Edits to a minibinder against an antitoxin domain protein

The target was the antitoxin Xre/MbcA/ParS-like toxin-binding domain-containing protein from Gammaproteobacteria.

Target sequence, possibly a single domain: MAQHNKSEVTLEALEAEIADLIDDPALREEWLNTKIPILESKTPKSYFHTPSDRTRLMQVVLEMKFGEIA

Starting binder: MARRRRARMVRIERPVEIPGYGPAHPWIFRRPSGKLWALLTYDDPEAPPGVYLVDRNGEIKRARSWRDSSPAEAVEVAEALRAAFEEAERRLQ

This is the structural model for those sequences.
Amino acid sequence: MAQHNKSEVTLEALEAEIADLIDDPALREEWLNTKIPILESKTPKSYFHTPSDRTRLMQVVLEMKFGEIA
Amino acid sequence: MARRRRARMVRIERPVEIPGYGPAHPWIFRRPSGKLWALLTYDDPEAPPGVYLVDRNGEIKRARSWRDSSPAEAVEVAEALRAAFEEAERRLQ
């Protein structure tokens, strides 16, 4: 089960998915700085710093865009 | 080269009272299926974990939260969001 420890979510990939979800730059910045309950009441932008946090935020973004990922 | 872009998400400025959870701010977007969905954010940072994603017809996707949504809860939330969804539909279409 340890096949894809190389599947690190880069900041660039994360930012691209967020921009696809929220194409208005001003609205996107507001969202990035809004505390969200599913993110433990932290802002999306606070999840940019580590690969683990970026993976969590990417999961949330993809769930918003497409629903639960199997 | 420049193309007109449709906004994929809007924030509803008016807070909506969500039964059992208090006022929330809806961020409404259209999924590829064409359905409108709302992500809810709450002013109170201590707000209990609640409904995070709701569609217009009361279908709820469970976030990573610990609770399954009930059909009754989902419908009540969707009814509370009716005006917000109507506004978003106009702005996104």

All structures and binding outcomes described here were predicted computationally, not measured.

1. The first step made p.Asp55Asn and p.Lys61Arg, at binder loop positions with no steady target contact. The design ranked higher than the start, and both edits were kept. Arg61 formed a salt bridge with target Glu68, and binder Leu39 gained packing against target Trp31 and Ile36. Either gain may have helped, though Asn55, still without a steady contact, could also have contributed.

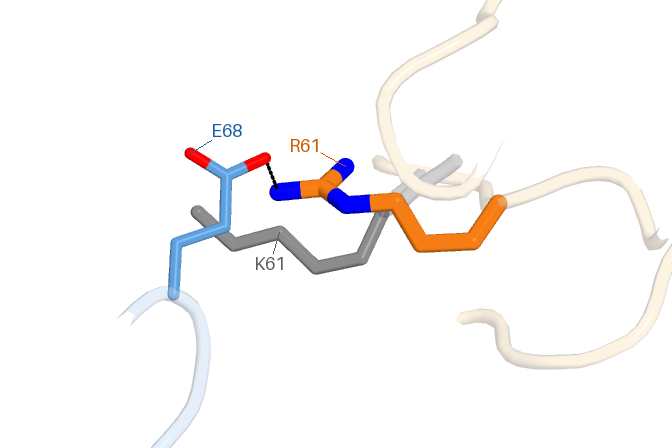
The edit p.Lys61Arg beside target Glu68, with the old side chain gray, the new one orange and the target residue blue. Dashes in these pictures mark polar contacts in a single prediction; a bond that most other predictions lack is treated as absent in the text.

2. Next, p.Arg11Gln and p.Arg61Lys replaced arginines paired with target Glu30 and Glu68, respectively; Arg11 also lay against target Leu27. This ranked far below the best design so far. Both new residues only grazed the target. Losing the salt bridges probably mattered, and neutral glutamine offered Glu30 no countercharge.

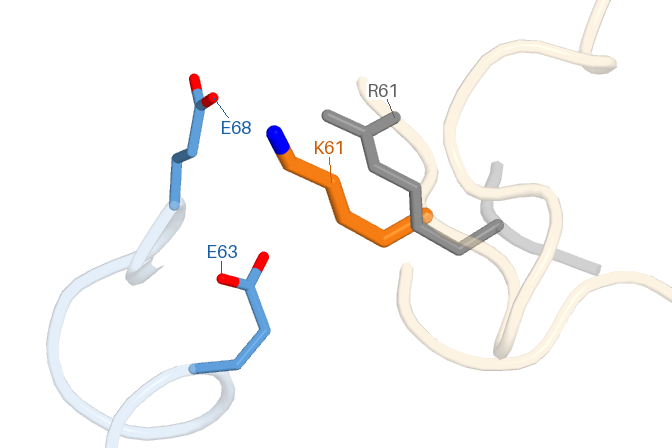
The edit p.Arg61Lys with target Glu63 and Glu68.

3. The edits p.Phe29Gln and p.Leu39Phe changed strand residues resting on target Met64, with Leu39 also reaching target Trp31 and Ile36. The calculation strongly disfavored the pair. It could not place the binder confidently, perhaps because polarity or extra bulk disrupted this hydrophobic patch.

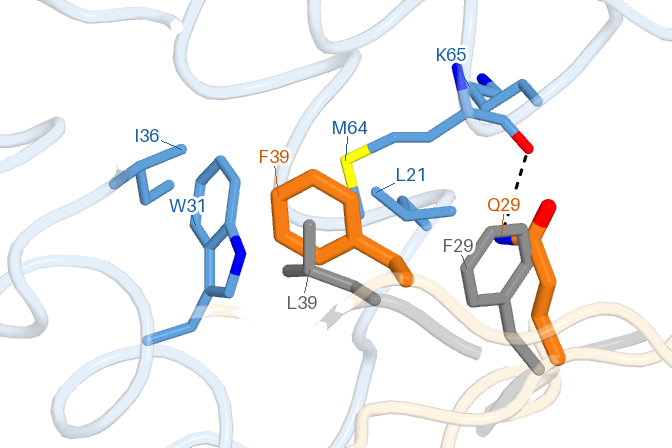
The edits p.Leu39Phe and p.Phe29Gln with target Leu21, Trp31, Ile36 and Met64.

4. This step combined p.Arg6Asn and p.Leu40His, where the old residues only brushed target Asp23 and Pro37, respectively. The result was a much poorer predicted binder. Those contacts stayed marginal, while binder Leu39 lost target Ile36 and binder Tyr52 gained target Pro37. The contacts did not explain so large a drop.

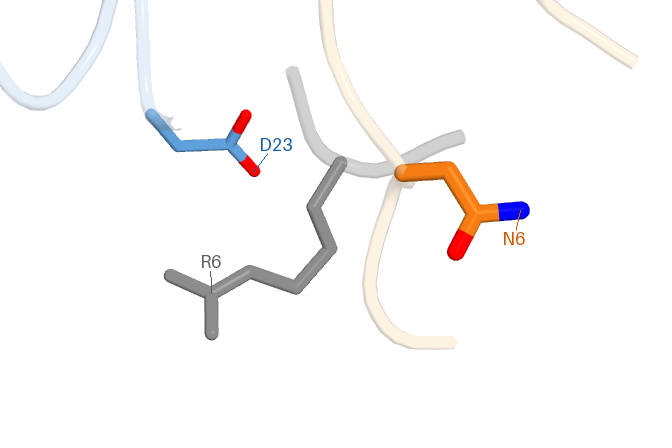
The edit p.Arg6Asn near target Asp23.

5. Then came p.Trp27Phe and p.Arg67Phe. Binder Trp27 had covered target Leu27, Glu30, Trp31 and Thr34, whereas Arg67 had no lasting partner. The design ranked far lower, and no reliable pose emerged. Phenylalanine may have been too small to replace the indole, though the loop edit could also have hurt.

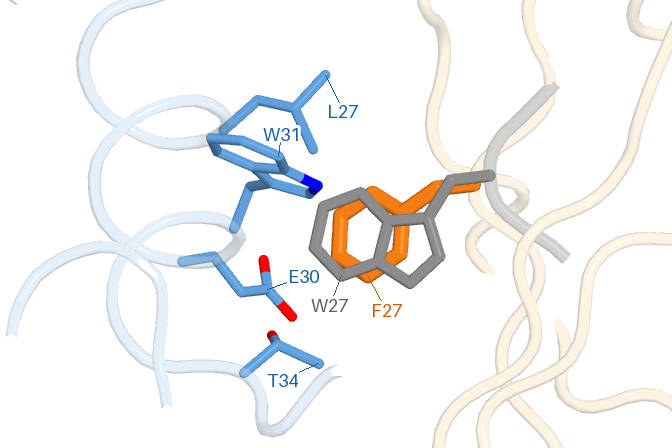
The edit p.Trp27Phe with target Leu27, Glu30, Trp31 and Thr34.

6. The edits p.Phe29Ile and p.Arg64Asp altered a strand residue lying on target Met64 and a loop residue without steady contact. The calculation favored them, and both were carried forward. Ile29 still met Met64, and Asp64 found no partner. Binder Arg6 gained a salt bridge to target Asp20, and binder Ala7 packed against target Lys65. Binder Met9 left target Leu27 but formed a backbone hydrogen bond with target Leu21. The smaller hydrophobic side chain may have let the binder settle more snugly, but neither edit was isolated.

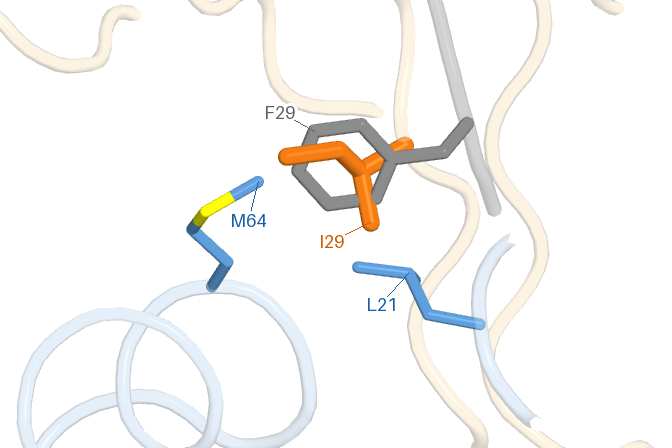
The edit p.Phe29Ile with target Leu21 and Met64.

7. This step paired p.Arg6Asn with p.Arg31Val. Arg6 had bridged to target Asp20, while Arg31 had hydrogen-bonded to the backbone of target Glu63 and Met64 and leaned on Lys65 and Phe66. The variant ranked far below the best design so far. Its placement was uncertain, plausibly because asparagine lacked the charge and valine's side chain could donate no hydrogen bonds.

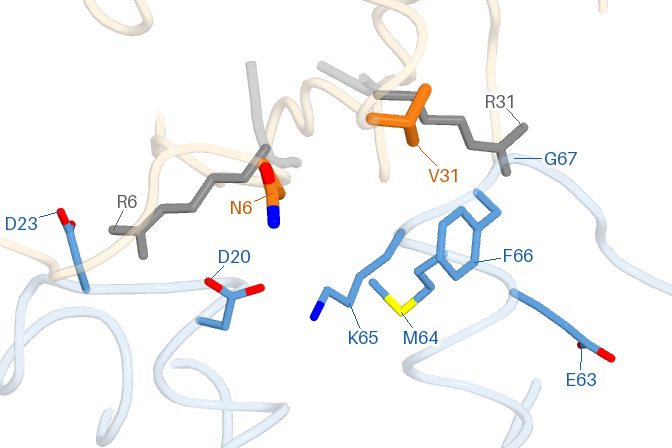
The edits p.Arg31Val and p.Arg6Asn with target Asp20, Asp23 and Glu63 through Gly67.

8. With p.Trp27Phe and p.Arg31Lys, the step changed the ring covering target Leu27, Glu30, Trp31 and Thr34 and the arginine holding target Glu63 through Phe66. It was heavily disfavored by the calculation. Phe27 retained only target Leu27 and Trp31, Lys31 retained only target Met64, and binder Met9 lost its backbone bond. Although conservative, both replacements seemed unable to span what the originals had.

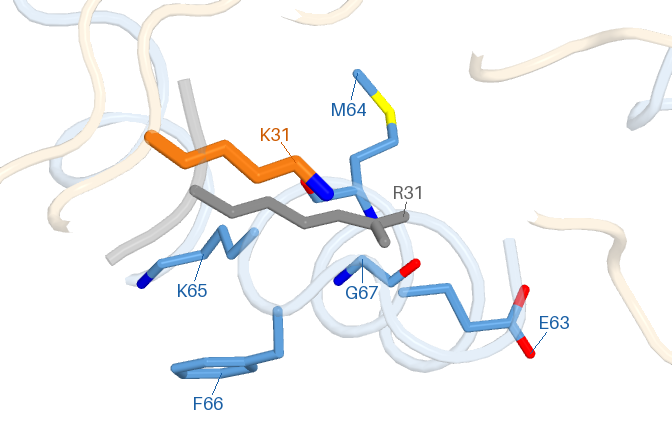
The edit p.Arg31Lys with target Glu63 through Gly67.

9. Next were p.Arg11Lys, at the salt bridge to target Glu30, and p.Glu46Pro, at a loop position without steady contact. This gave a better predicted binder, which became the best design so far. Lys11 kept the bridge and also packed against Glu30, although binder Glu13 now brought a like charge nearby. Binder Arg8 paired with target Asp23, and binder Pro45 rested on target Ser41. Pro46 made no steady contact but may have stiffened its loop; the credit could not be divided.

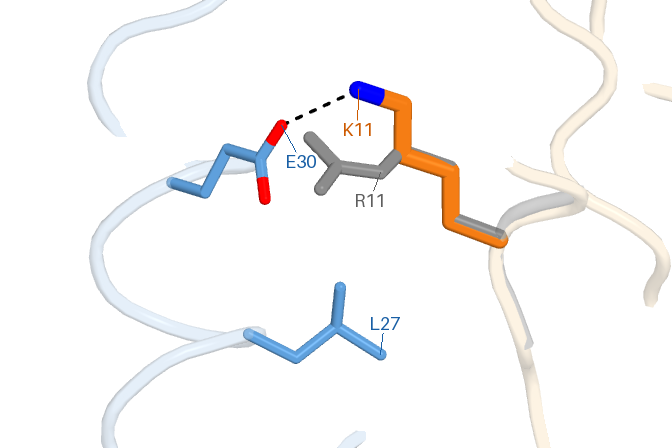
The edit p.Arg11Lys with target Leu27 and Glu30.

10. The edits p.Ala7Leu and p.Pro32Leu enlarged loop residues touching target Lys65 and Phe66, respectively. The design ranked much lower. Leu7 stayed on Lys65, but Leu32 scarcely reached Phe66, and binder Arg6 and Met9 lost their bonds to target Asp20 and Leu21. The added bulk may have shifted the binder.

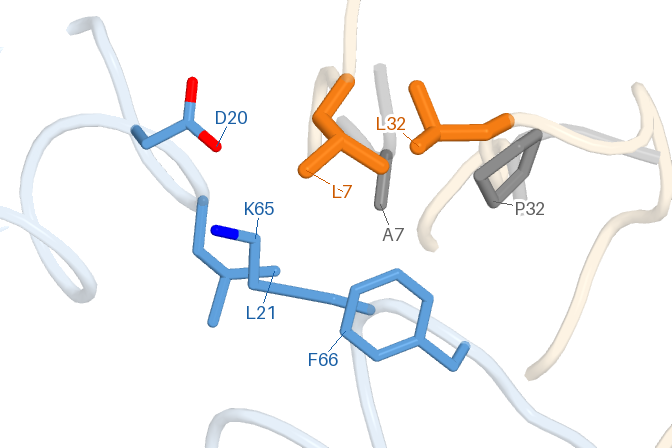
The edits p.Ala7Leu and p.Pro32Leu with target Asp20, Leu21, Lys65 and Phe66.

11. This step joined p.Arg6Asn to p.Leu39Ile. Arg6 by now formed salt bridges with target Asp20 and Asp23, and Leu39 lay on target Met64. A far poorer predicted binder resulted. Ile39 kept its contact while Asn6 held none, suggesting that the lost charge mattered, though p.Arg6Asn was never tried alone.

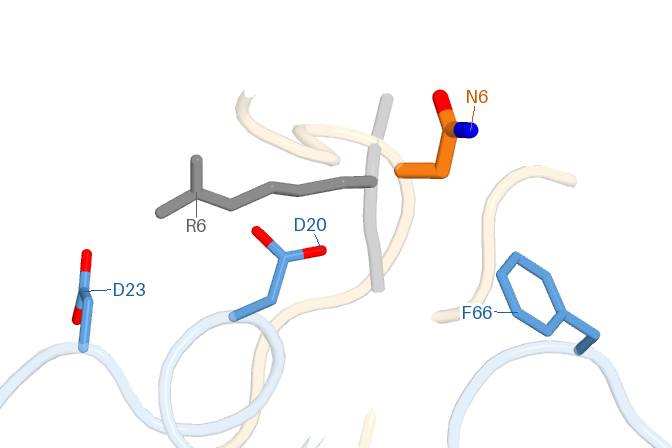
The edit p.Arg6Asn with target Asp20, Asp23 and Phe66.

12. The edits p.Lys11Arg and p.Tyr42Arg replaced partners of target Glu30 and Pro37, respectively. The calculation strongly disfavored the combination. Arg11 preserved the salt bridge, but Arg42 made no steady contact and binder Pro45 lost its packing on target Ser41. Removing an aromatic ring from the target proline seemed the likelier cause.

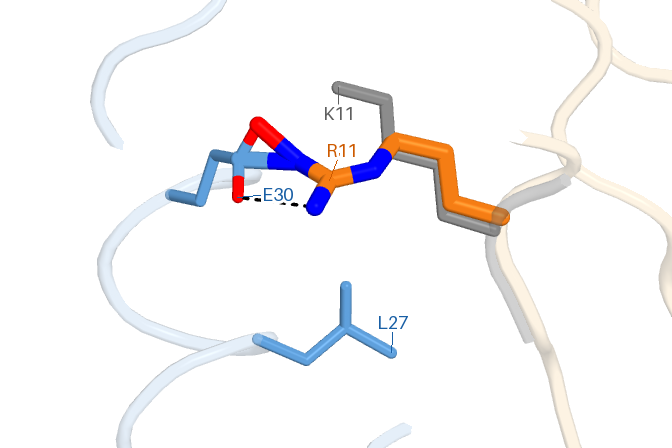
The edit p.Lys11Arg with target Leu27 and Glu30.

13. Here p.Lys11Arg, again at the bridge to target Glu30, accompanied p.Arg61Lys, whose arginine now only skimmed target Glu63 and Glu68. The variant ranked about level with the best design so far and was not adopted. Arg11 paired with Glu30, and Lys61 with Glu63. Unless opposing effects cancelled, either basic residue served at both positions, pointing to p.Arg11Gln in step 2 and p.Tyr42Arg in step 12 as the costly edits.

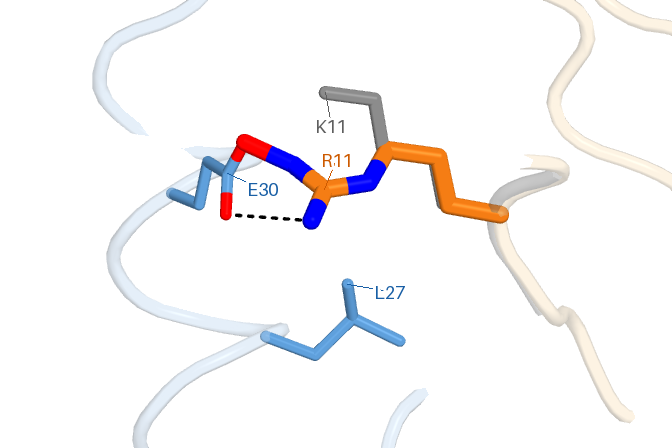
The edit p.Lys11Arg beside target Leu27 and Glu30.

14. Then p.Ile29Thr and p.Pro49Glu put polar groups where the binder had packed against target Met64 and Pro37. This ranked lower. Thr29 made only glancing contact, Glu49 made no steady one, and binder Arg8 lost its bridge to target Asp23. Both sites probably preferred nonpolar partners.

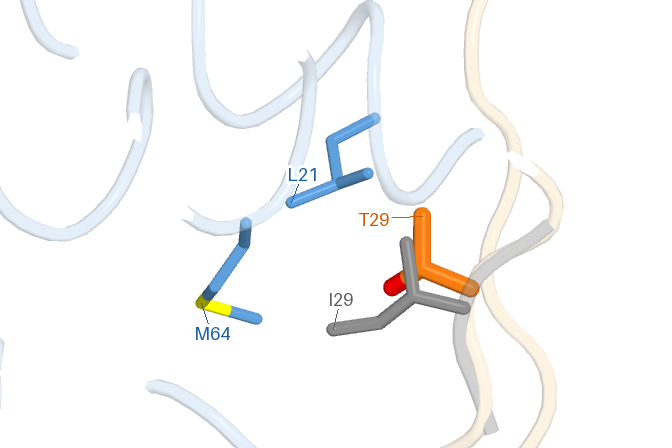
The edit p.Ile29Thr with target Leu21 and Met64.

15. The edits p.Lys11His and p.Ile29Leu changed the residues facing target Glu30 and Met64. The design fell far down the ranking. Leu29 still touched Met64, but His11 met target Leu27 instead of Glu30, and binder Arg6 and Arg8 lost their bridges to target Asp23. Mostly neutral histidine probably could not replace lysine's charge, though leucine's different branching may also have counted.

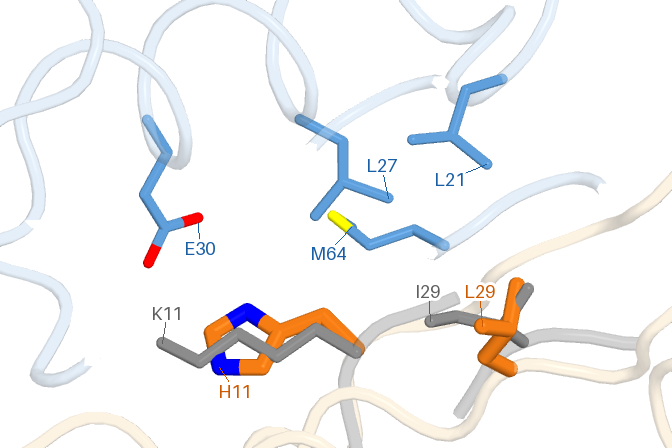
The edits p.Lys11His and p.Ile29Leu with target Leu21, Leu27, Glu30 and Met64.

16. This step made p.Thr41Asp and p.Tyr52Leu, where the old residues had rested on target Thr34 and Ile38, respectively. It produced a much poorer predicted binder. Asp41 hardly reached target Thr34 and Lys35, and Leu52 had no lasting contact. Reduced packing along this target loop was a plausible cause.

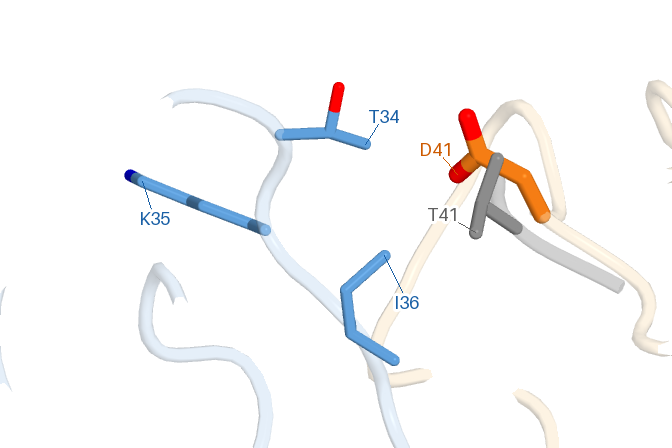
The edit p.Thr41Asp with target Thr34, Lys35 and Ile36.

17. The edits p.Met9Tyr and p.Pro49Ser followed. Met9 had nestled among target Leu21, Ile22, Trp31 and Met64, with a backbone bond to Leu21, and Pro49 had touched target Pro37. The pair was strongly disfavored by the calculation. No dependable pose was found; a rigid tyrosine may not have fitted where flexible methionine had, and serine may have given up the proline packing.

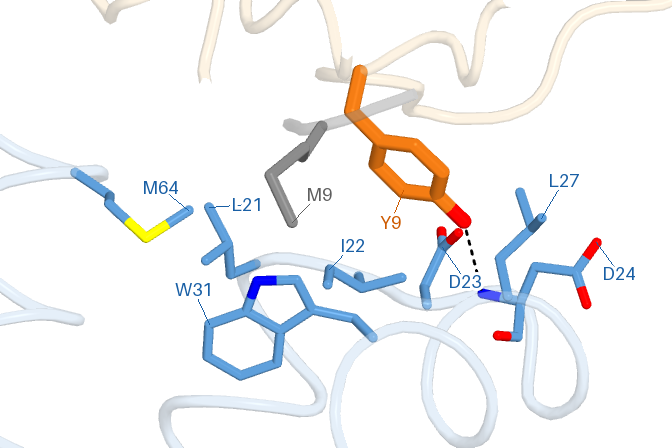
The edit p.Met9Tyr with target Leu21, Ile22, Leu27, Trp31 and Met64.

The best design overall came from step 9 and ranked far above the start, with a confidently predicted interface. It carried p.Arg11Lys, p.Phe29Ile, p.Glu46Pro, p.Asp55Asn, p.Lys61Arg and p.Arg64Asp.

Final binder: MARRRRARMVKIERPVEIPGYGPAHPWIIRRPSGKLWALLTYDDPPAPPGVYLVNRNGEIRRADSWRDSSPAEAVEVAEALRAAFEEAERRLQ

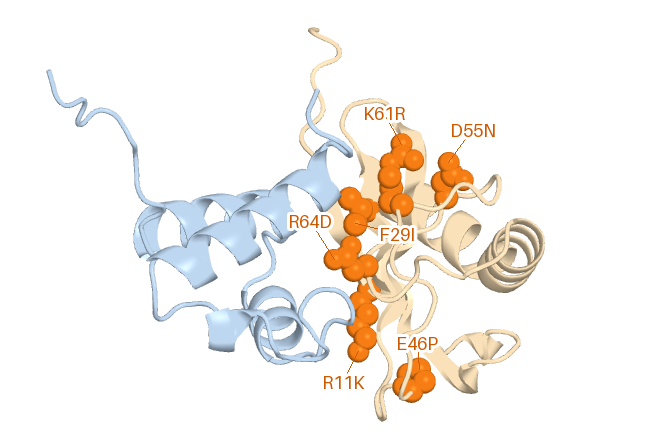
The final complex, with the target pale blue, the binder pale orange and side chains that differ from the start as orange spheres.

Because edits came in pairs, preferences at single positions remained inferences. The predictions favored a closely fitted hydrophobic center: flexible Met9, broad Trp27 and aliphatic Ile29 and Leu39 on the binder, against target Leu21, Ile22, Leu27, Trp31 and Met64. Around it they favored positive charge, with binder Arg6 and Arg8 facing target Asp20 and Asp23, and lysine or arginine at position 11 facing target Glu30. Binder Arg31 supplied hydrogen bonds to the backbone of target Glu63 and Met64, with compact binder Ala7 and Pro32 packing nearby. Binder Thr41, Tyr42, Pro45, Pro49 and Tyr52 covered the target loop from Thr34 to Ser41, mostly with rings. The predictions disfavored designs that neutralized positions 6 or 11, shrank Trp27 or Arg31, added bulk at 7, 9, 32 or 39, made 29 polar, or removed the rings along that loop.